# Fitting an antibody to the helices of ribosomal protein uL22

An arginine projects from a helix of the target, bacterial large ribosomal subunit protein uL22, and meets both chains of a designed antibody Fv. We follow a ranked series of variants of this binder. All structures and binding outcomes here are computer predictions, not measurements.

Target sequence: MEVRSFARNAGIAPKKARVILDEIRGKRVDEAMALLRFMPTPHARLVAKAVRSAVANAENNYNLQPRTLRIAKAYVGHGMVYKRMLPRARGRADQMRRRRSNITIVVSEQER

Starting binder: VH: QITLKESGPTLVKPTQTLTLTCTFSGFSISEVFISASWIRQPPGKALEWLASIYWTDGKSYNPSLKSRLTVTKDTSKNQVVLTMTNMDPVDTATYYCARGWTDIIDYWGQGTLVTVSS VL: DIQMTQSPSSLSTSVGDRVTITCRASQDIVDFLAWYQQKPGKAPKLLIYDGSTLQSGVASRFSGSGSGTDFTFTISSLQPEDVATYFCQQPWELPLTFGQGTKLEIK

In silico complex, binder last:
């Protein structure tokens, strides 16, 4: 049984999100959450929130115990793009893109 | 029913070491995602986080107090212990233990007032 | 460190009134903010987490909103049992930090 969570337009660029997701994919959820808590990037908190939501869904809606769960799938899609104006040399304003991510976490019971 | 209870001395002399114990009931501190935190509130001031210990036995400390703090847990007694060295009158506060589930602190003890004076 | 600033520091209002308390973070914390109620002589109680999610068993007159740096806590219709100190807390980064609290009283 697979249980998912979906975080829409999380405030992290997809490339950065993929790096974090690659570290947790396939791990037990208890190992994944510990890893995320101690990563030096605060953006790991966004991924941790998505994992937390998937586990809560599994526990509350399907009575699955968190200790039996692993990260079966973890992937990112492109979310909204926010434009931000930043000053540049010689007085020109330049438009910087701020990318967001759609994060999907799928948990399932561990295979032996 | 989830409950947390702080225990330890209520009066400590300057330079002494404070040891506080939190006893948990209604759940195990070894459950996945469960953490315990120590948080204090000096009279008339904001709450200040001291330390956390996680289900993995990992620990985090407030950097401003890190050299003075040690947190440990005894899963067989369902207890967490805070040790704080070199106590000073400015450390007078109500000390709380709290339970976390992931990054959410969802249950607190009622706190214990610790007074540091000669 | 992320500084959390609450306003007002105290508030006195009537039963049935709408109560609004604000919390401002010194940097962007997305929606990683919790609100707590602490009645005199009692343990703090979690009301709201993730900025707007109501904790199980908490009355629906309590609500939270906001994201980024500015957050609002609302009691839609004040009840006598809501006399307490309310404080916010961010779990976005260590050290965990708290607002200084808002003492709510009834006129």
């Amino acid at each position: 049984m697979e249980v998912r969570s979906f975080a829409r337009n999380a405030g992290i660029a997809p490339k950065k999100a993929r790096v974090i997701l690659d570290e947790i994919r396939g791990k037990r959820v208890d190992e994944a959450m510990a890893l995320l808590r101690f990563m030096p990037t605060p953006h790991a908190r966004l991924v941790a929130k998505a994992v937390r939501s998937a586990v809560a869904n599994a526990e509350n809606n399907y009575n699955l115990q968190p200790r039996t769960l692993r990260i079966a799938k973890a992937y990112v899609g492109h979310g909204m793009v926010y434009k931000r104006m930043l000053p540049r040399a010689r007085g020109r304003a330049d438009q910087m893109r701020r990318r967001r991510s759609n994060i999907t976490i799928v948990v399932s019971e561990q295979e032996r | 029913q989830i409950t947390l209870k702080e225990s330890g001395p209520t009066l400590v002399k300057p330079t002494q070491t404070l040891t506080l114990t939190c006893t948990f009931s209604g759940f195990s501190i070894s459950e996945v995602f469960i953490s315990a935190s120590w948080i204090r509130q000096p009279p008339g001031k904001a709450l200040e986080w001291l330390a956390s210990i996680y289900w993995t036995d990992g620990k985090s400390y407030n950097p401003s107090l890190k050299s003075r703090l040690t947190v440990t847990k005894d899963t067989s007694k369902n207890q967490v212990v805070l040790t704080m060295t070199n106590m000073d009158p400015v450390d007078t506060a109500t000390y709380y233990c709290a339970r976390g589930w992931t990054d959410i602190i969802d249950y607190w003890g009622q706190g214990t007032l610790v007074t540091v004076s000669s | 460190d992320i500084q959390m600033t609450q306003s007002p520091s105290s508030l006195s209002t009537s039963v049935g009134d709408r109560v609004t308390i604000t919390c401002r973070a010194s940097q962007d914390i997305v929606d990683f903010l919790a609100w707590y109620q602490q009645k005199p002589g009692k343990a703090p109680k979690l009301l709201i987490y993730d900025g707007s999610t109501l904790q199980s068993g908490v009355a629906s007159r309590f609500s939270g909103s906001g994201s980024g740096t500015d957050f609002t806590f609302t009691i839609s219709s004040l009840q006598p049992e809501d006399v307490a100190t309310y404080f916010c807390q961010q779990p976005w980064e260590l050290p965990l930090t708290f607002g200084q609290g808002t003492k709510l009283e009834i006129k």

Binder residues carry the label VH or VL, and unlabelled residues belong to the target. Numbering runs sequentially along each chain, not by an antibody scheme.

The arginine is R52, which pairs with VH D103 and VL D50 and lies against CDR-H3. VH CDR-H1 and CDR-H2 cover the stretch from V29 to R37, while VL faces P42, R45, L46 and K49. Each round mutates the parent sequence, meaning the best design so far, and is judged against it.

## The VL loops around R45 and L46

Round 1 makes VL P91S, and under this mutation binding to the target is predicted to be better. The proline in CDR-L3 only grazes R45, whereas serine makes a backbone hydrogen bond to it. Removing the proline ring may let the loop settle against the arginine. Elsewhere, VH W55 gains a hydrogen bond to the backbone of D30. The mutation is kept.

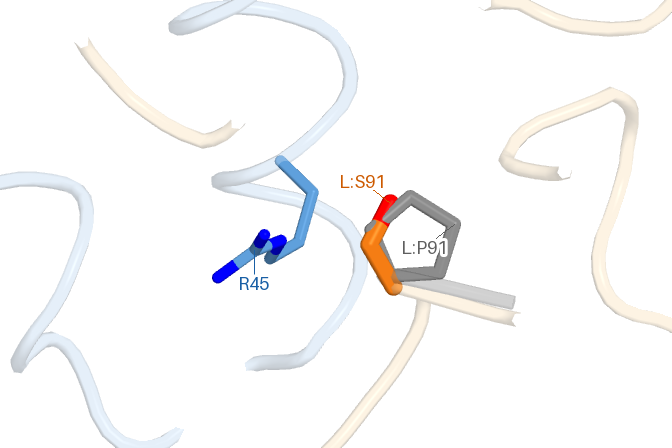
VL P91S beside R45, with the old side chain in gray, the new one in orange and the target's residues in blue. Throughout, dashed lines are the polar contacts of just the one model drawn; the text follows the consensus of the predictions, so the two can differ.

Round 2 tries VL V30E, which, per the model, probably boosts affinity. The valine in CDR-L1 rests on L46. Glutamate preserves that contact and adds a salt bridge to R100, on a target strand, so it seems long enough to do both jobs. VH T102 also gains a hydrogen bond to R52. This mutation joins the parent sequence.

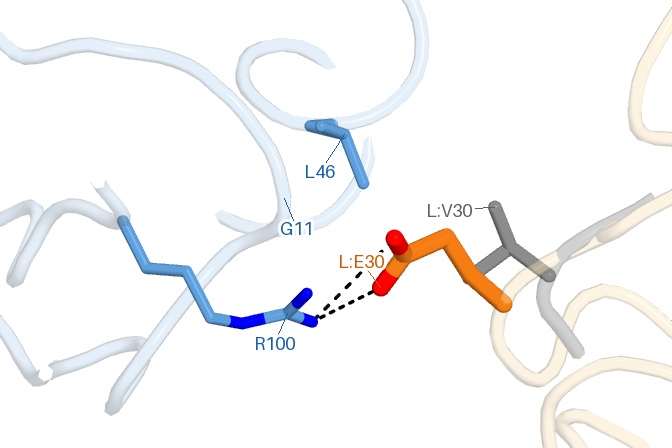
VL V30E with G11, L46 and R100 of the target.

In round 3, the VL W92K+E93D form of the binder is expected to grip the target far less tightly. In the parent sequence, VL W92 leans on L46 and makes a backbone hydrogen bond to R45, which VL E93 only brushes. The variant cannot be placed reliably on the target, so there are no new contacts to read. Losing the aromatic ring is a plausible cause, but this round cannot separate the two mutations. Both are dropped.

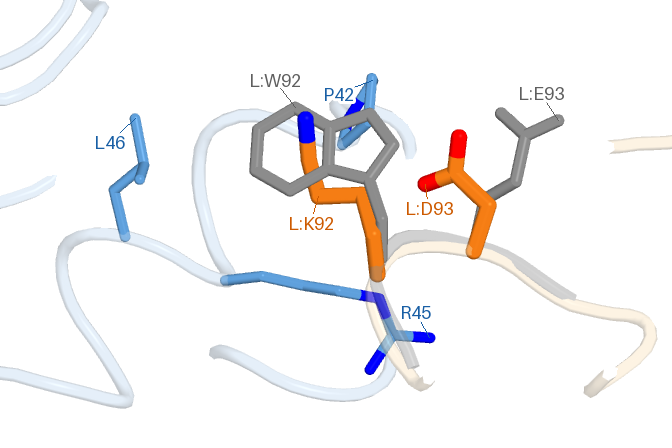
VL W92K+E93D laid onto the pose of the parent sequence, near P42, R45 and L46.

## The aromatic contacts at M33 and L46

In round 4, VH F33W is predicted to be strongly unfavorable for binding. The phenylalanine in CDR-H1 sits against V29, D30, M33 and V55, a mostly hydrophobic patch. Tryptophan keeps the nonpolar partners but trades D30 for R52. These contacts alone do not explain so large a loss, though the bigger ring may fit the patch poorly. Phenylalanine stays.

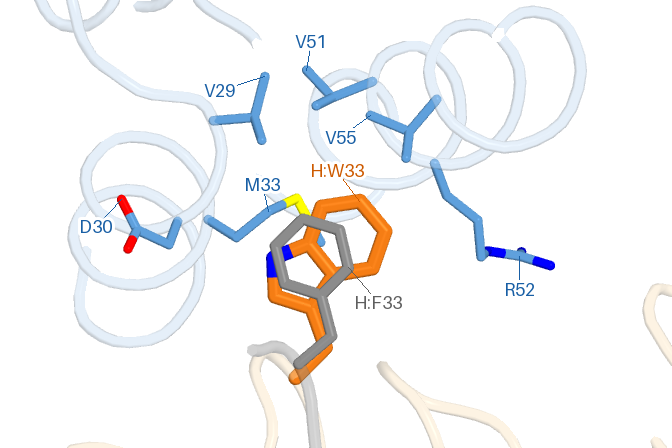
VH F33W among V29, D30, M33, R52 and V55.

Round 5 makes VL W92L, which against the parent sequence likely loses on predicted binding by a wide margin. Leucine touches R45, but the packing on L46 and the backbone hydrogen bond to R45 are gone. Because this mutation comes alone, it shows that the tryptophan matters in the model. Hydrophobicity is apparently not enough, and the broad ring may also help position the loop. The parent sequence is unchanged.

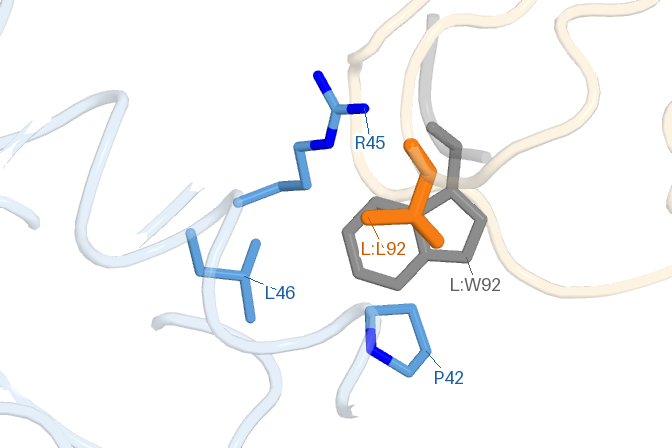
VL W92L with P42, R45 and L46.

## The helix bearing K49 and R52

Under VL D31R, in round 6, computed binding is far worse. The aspartate in CDR-L1 forms a salt bridge with K49, while arginine makes only glancing contact with it. Reversing the charge removes an attraction and probably adds repulsion from a helix already rich in lysine and arginine. Aspartate is retained.

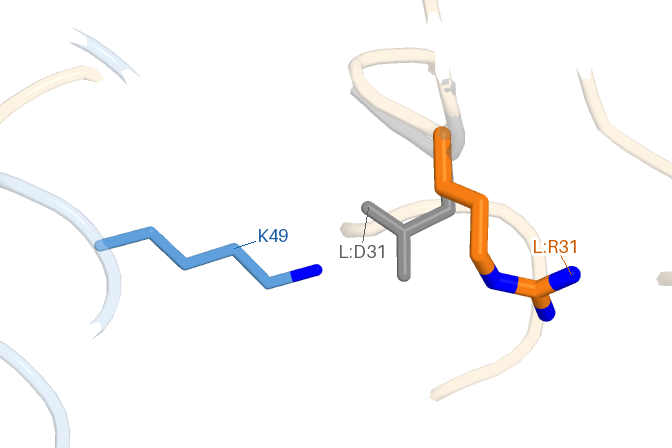
VL D31R next to K49.

Round 7 combines VH I104L + VL F32W, and per the model the pair probably lowers affinity sharply. Beforehand, VH I104 lies against R52, and VL F32 spans R45, L46 and K49. The variant has no dependable pose. Both swaps look conservative, yet a shifted branch or a larger ring could each upset a close fit against the helix. Neither can be singled out, and neither is kept.

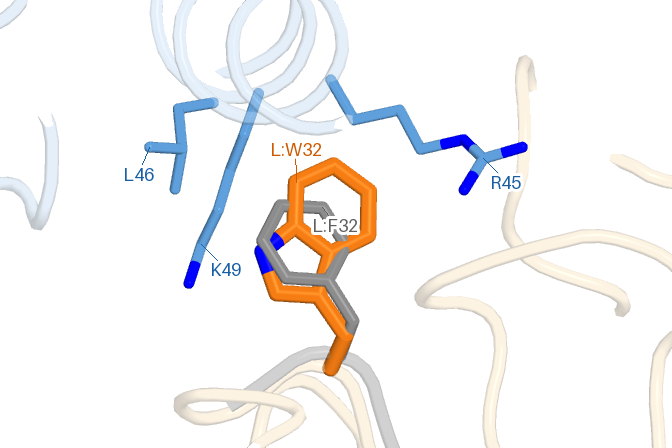
VL F32W with R45, L46 and K49.

In round 8, the VH I104E + VL E30W form is modelled as holding the target much less tightly. The mutations replace the nonpolar side chain on R52 and the glutamate that touches L46 and pairs with R100. The model finds no convincing arrangement for the new complex. Tryptophan cannot supply that salt bridge, but either mutation could account for the loss. Both are discarded.

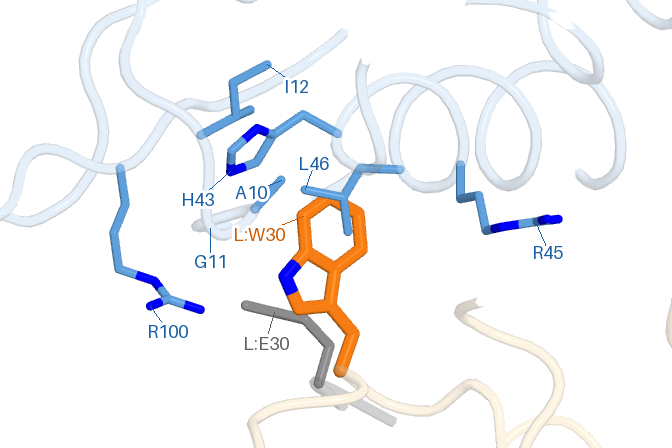
VL E30W laid onto the pose of the parent sequence, with target residues including G11, H43, L46 and R100.

Round 9 tests VH I104N alone, and it is computed to be highly unfavorable for binding. Isoleucine packs against R52, but with asparagine no trustworthy pose emerges. The two side chains are similar in size, which suggests that nonpolar character or branching matters here. Remember that arginine offers a hydrocarbon stem as well as a charge, so its neighbors need not all be polar. Isoleucine remains.

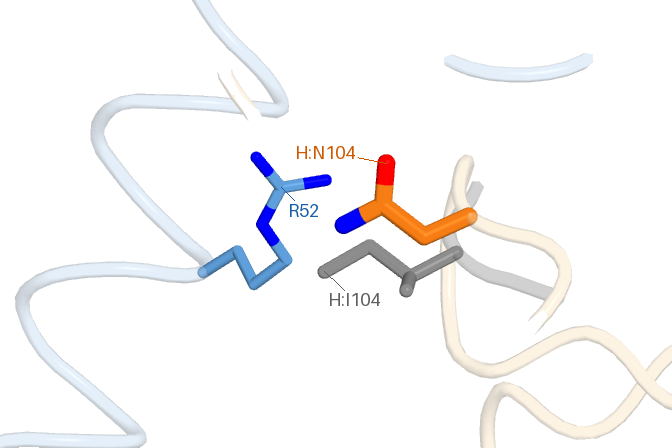
VH I104N beside R52.

## Between R37 and R45

Round 10 introduces VH S60L + VL L94D, which likely wins on predicted binding against the parent sequence. In CDR-H2, serine hardly reaches F38, while leucine rests on both R37 and F38. In CDR-L3, leucine only skims R45, while aspartate forms salt bridges with R37 and R45. Each new side chain appears to suit its surroundings, so the credit belongs to the pair.

Other contacts shift too. VH Y54 gains a hydrogen bond to R37, VH F33 reaches P66, and the backbone bond from VL S91 to R45 shows up again. Backbone bonds from VH T102 to R37 and from VL W92 to R45 are lost. Both mutations are carried forward.

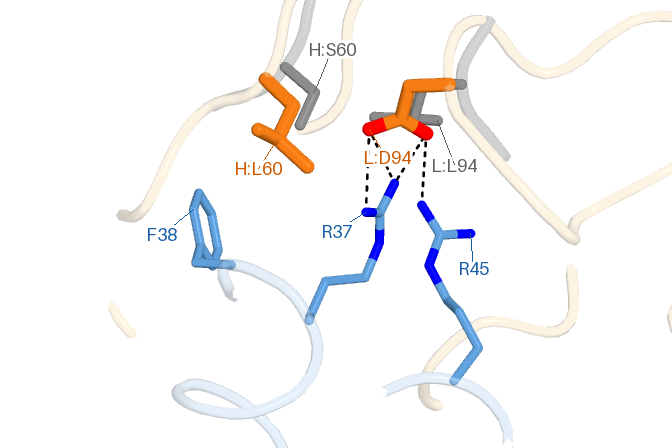
VH S60L + VL L94D with R37, F38 and R45.

Under VL S91T, in round 11, binding is expected to be essentially unaffected. Threonine makes the same backbone hydrogen bond to R45 as serine. A main-chain contact can plausibly tolerate an extra methyl group, which fits the idea that proline's constraint is the drawback at this position. With no clear gain, serine stays.

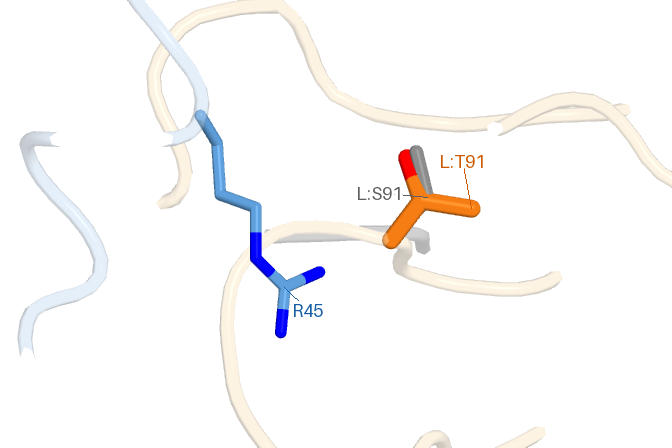
VL S91T beside R45.

## The VH loops around D30, M33 and V55

Round 12 tries VH T102F, which, per the model, probably leaves affinity about where it is. The threonine in CDR-H3 contacts M33 and R52 and makes a hydrogen bond to the latter. Phenylalanine keeps the packing and extends it to V55, but gives up the hydrogen bond. The gain and the loss may roughly cancel, and the parent sequence keeps threonine.

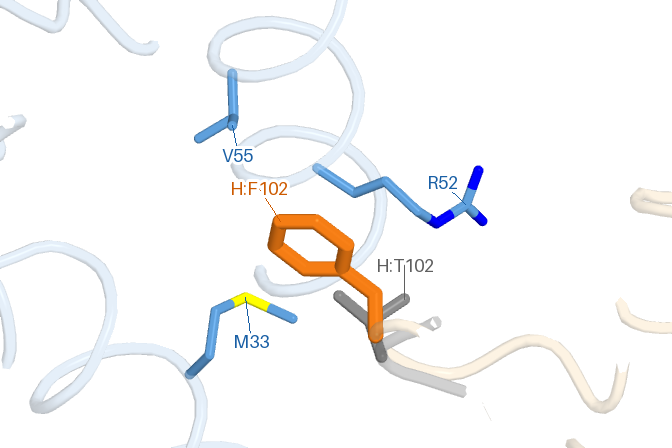
VH T102F with M33, R52 and V55.

In round 13, the VH F33S form is predicted to grip the target far more weakly. Phenylalanine at this stage covers V29, D30, M33, V55 and P66, whereas serine scarcely reaches M33. VH W55 also exchanges its hydrogen bond to the D30 backbone for simple packing. Read alongside round 4, this suggests a patch that serine underfills and tryptophan fits badly. The mutation is dropped.

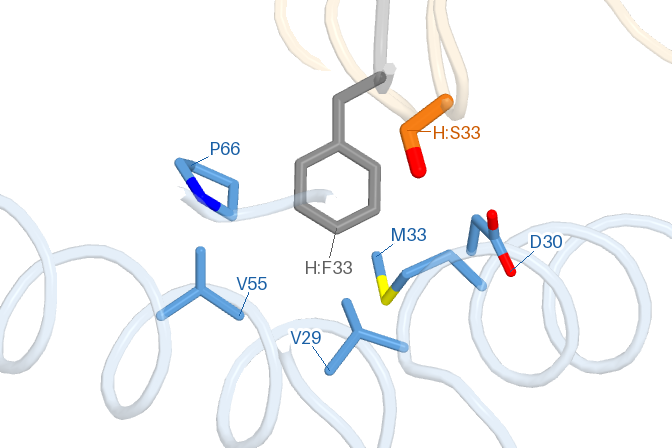
VH F33S among V29, D30, M33, V55 and P66.

In round 14, VH V32S+W101Y is modelled as favorable for binding. The valine lies against D30 and R67. Serine lets go of R67, but stays on D30 and adds a hydrogen bond to it. The tryptophan rests on R52, while tyrosine has only faint contact with E59 and P66.

Nearby, VH T102 gains a backbone hydrogen bond to R52. VH W55 moves off M33 and A34 to pack on D30, losing its bond to that residue's backbone. The new polar contacts may outweigh these losses, although neither mutation is tested alone. Both enter the parent sequence.

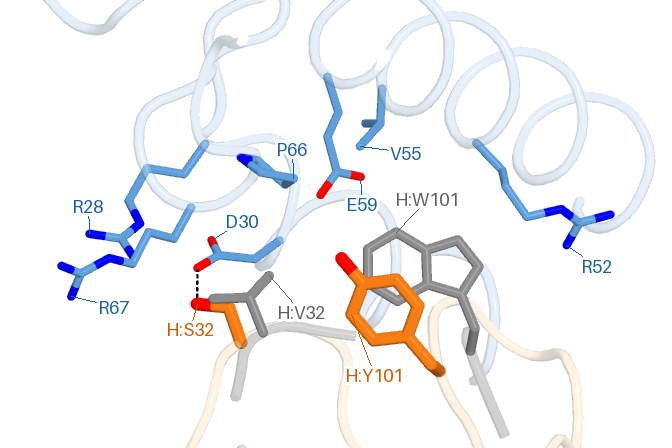
VH V32S+W101Y with target residues including D30, R52, E59, P66 and R67.

Round 15 makes VH Y101R, which likely ties with the parent sequence on computed binding. Arginine turns the tyrosine's marginal contacts with E59 and P66 into a salt bridge with E59. A new salt bridge need not be a net gain, since stripping water from the charges and ordering a flexible side chain may cost as much as it returns. Tyrosine stays.

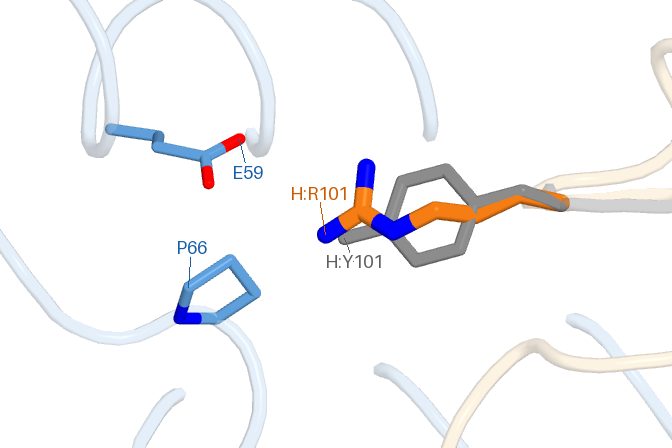
VH Y101R near E59 and P66.

## The VL loops facing R100, R37 and R45

Under VL D28Y+D94W, in round 16, predicted binding is far worse. VL D28 has no stable contact with the target, and its tyrosine replacement just grazes R100. VL D94 bridges R37 and R45, whereas tryptophan only leans on R37. VH W55 regains M33 and A34, and VH D103 picks up a salt bridge with R37, without making up the difference.

The lost bridges from VL D94 are the most visible explanation. However, both mutations remove negative charge near a basic surface, and their effects are not isolated. Neither is kept.

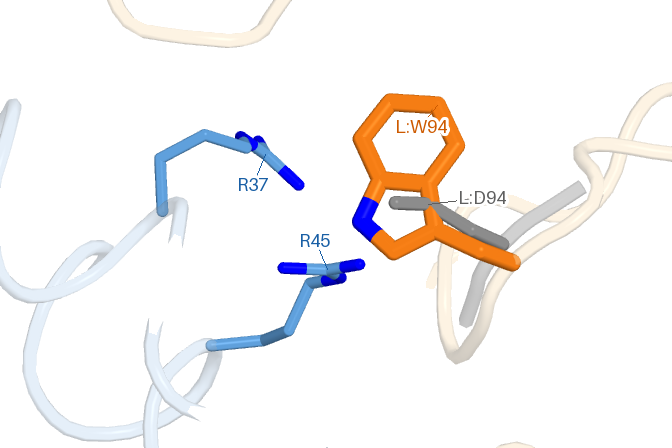
VL D94W with R37 and R45.

## The whole interface

The best design overall is the one from round 14. It carries VH V32S+S60L+W101Y and VL V30E+P91S+L94D, and it is predicted to bind far better than the starting binder, in a confidently modelled pose.

Final binder: VH: QITLKESGPTLVKPTQTLTLTCTFSGFSISESFISASWIRQPPGKALEWLASIYWTDGKLYNPSLKSRLTVTKDTSKNQVVLTMTNMDPVDTATYYCARGYTDIIDYWGQGTLVTVSS VL: DIQMTQSPSSLSTSVGDRVTITCRASQDIEDFLAWYQQKPGKAPKLLIYDGSTLQSGVASRFSGSGSGTDFTFTISSLQPEDVATYFCQQSWEDPLTFGQGTKLEIK

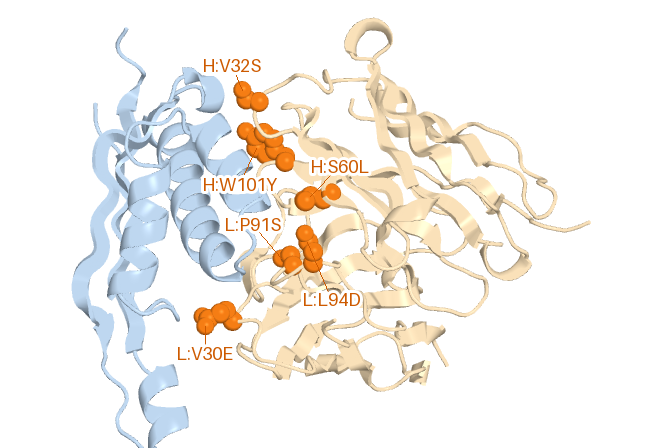
The final complex, with the target in pale blue, the binder in pale orange and the side chains that differ from the start as orange spheres.

The predictions favor acidic side chains opposite this target's basic residues: VL E30 at R100, VL D31 at K49, VL D50 at R52, and VL D94 between R37 and R45. They also favor particular nonpolar shapes, with VH F33 on the patch around V29 and M33, VH I104 on R52, and VL W92 on P42, H43 and L46. VL F32 spans R45, L46 and K49, while VH Y54 and VH L60 cover R37 and F38.

Small polar residues suit VL 91, where serine and threonine both allow the backbone bond to R45, and apparently VH 32, beside D30. The support for VH S32, VH L60 and VL D94 comes only from paired mutations. There is some freedom at VH 101, which accepts tyrosine or arginine, and at VH 102, which accepts threonine or phenylalanine.

The predictions argue against placing a positive charge opposite K49, making VH F33 much smaller or larger, swapping VL W92 for a smaller aliphatic residue, or making VH I104 polar. The binder they favor keeps those packing residues intact and surrounds them with acids that reach the target's arginines and lysine.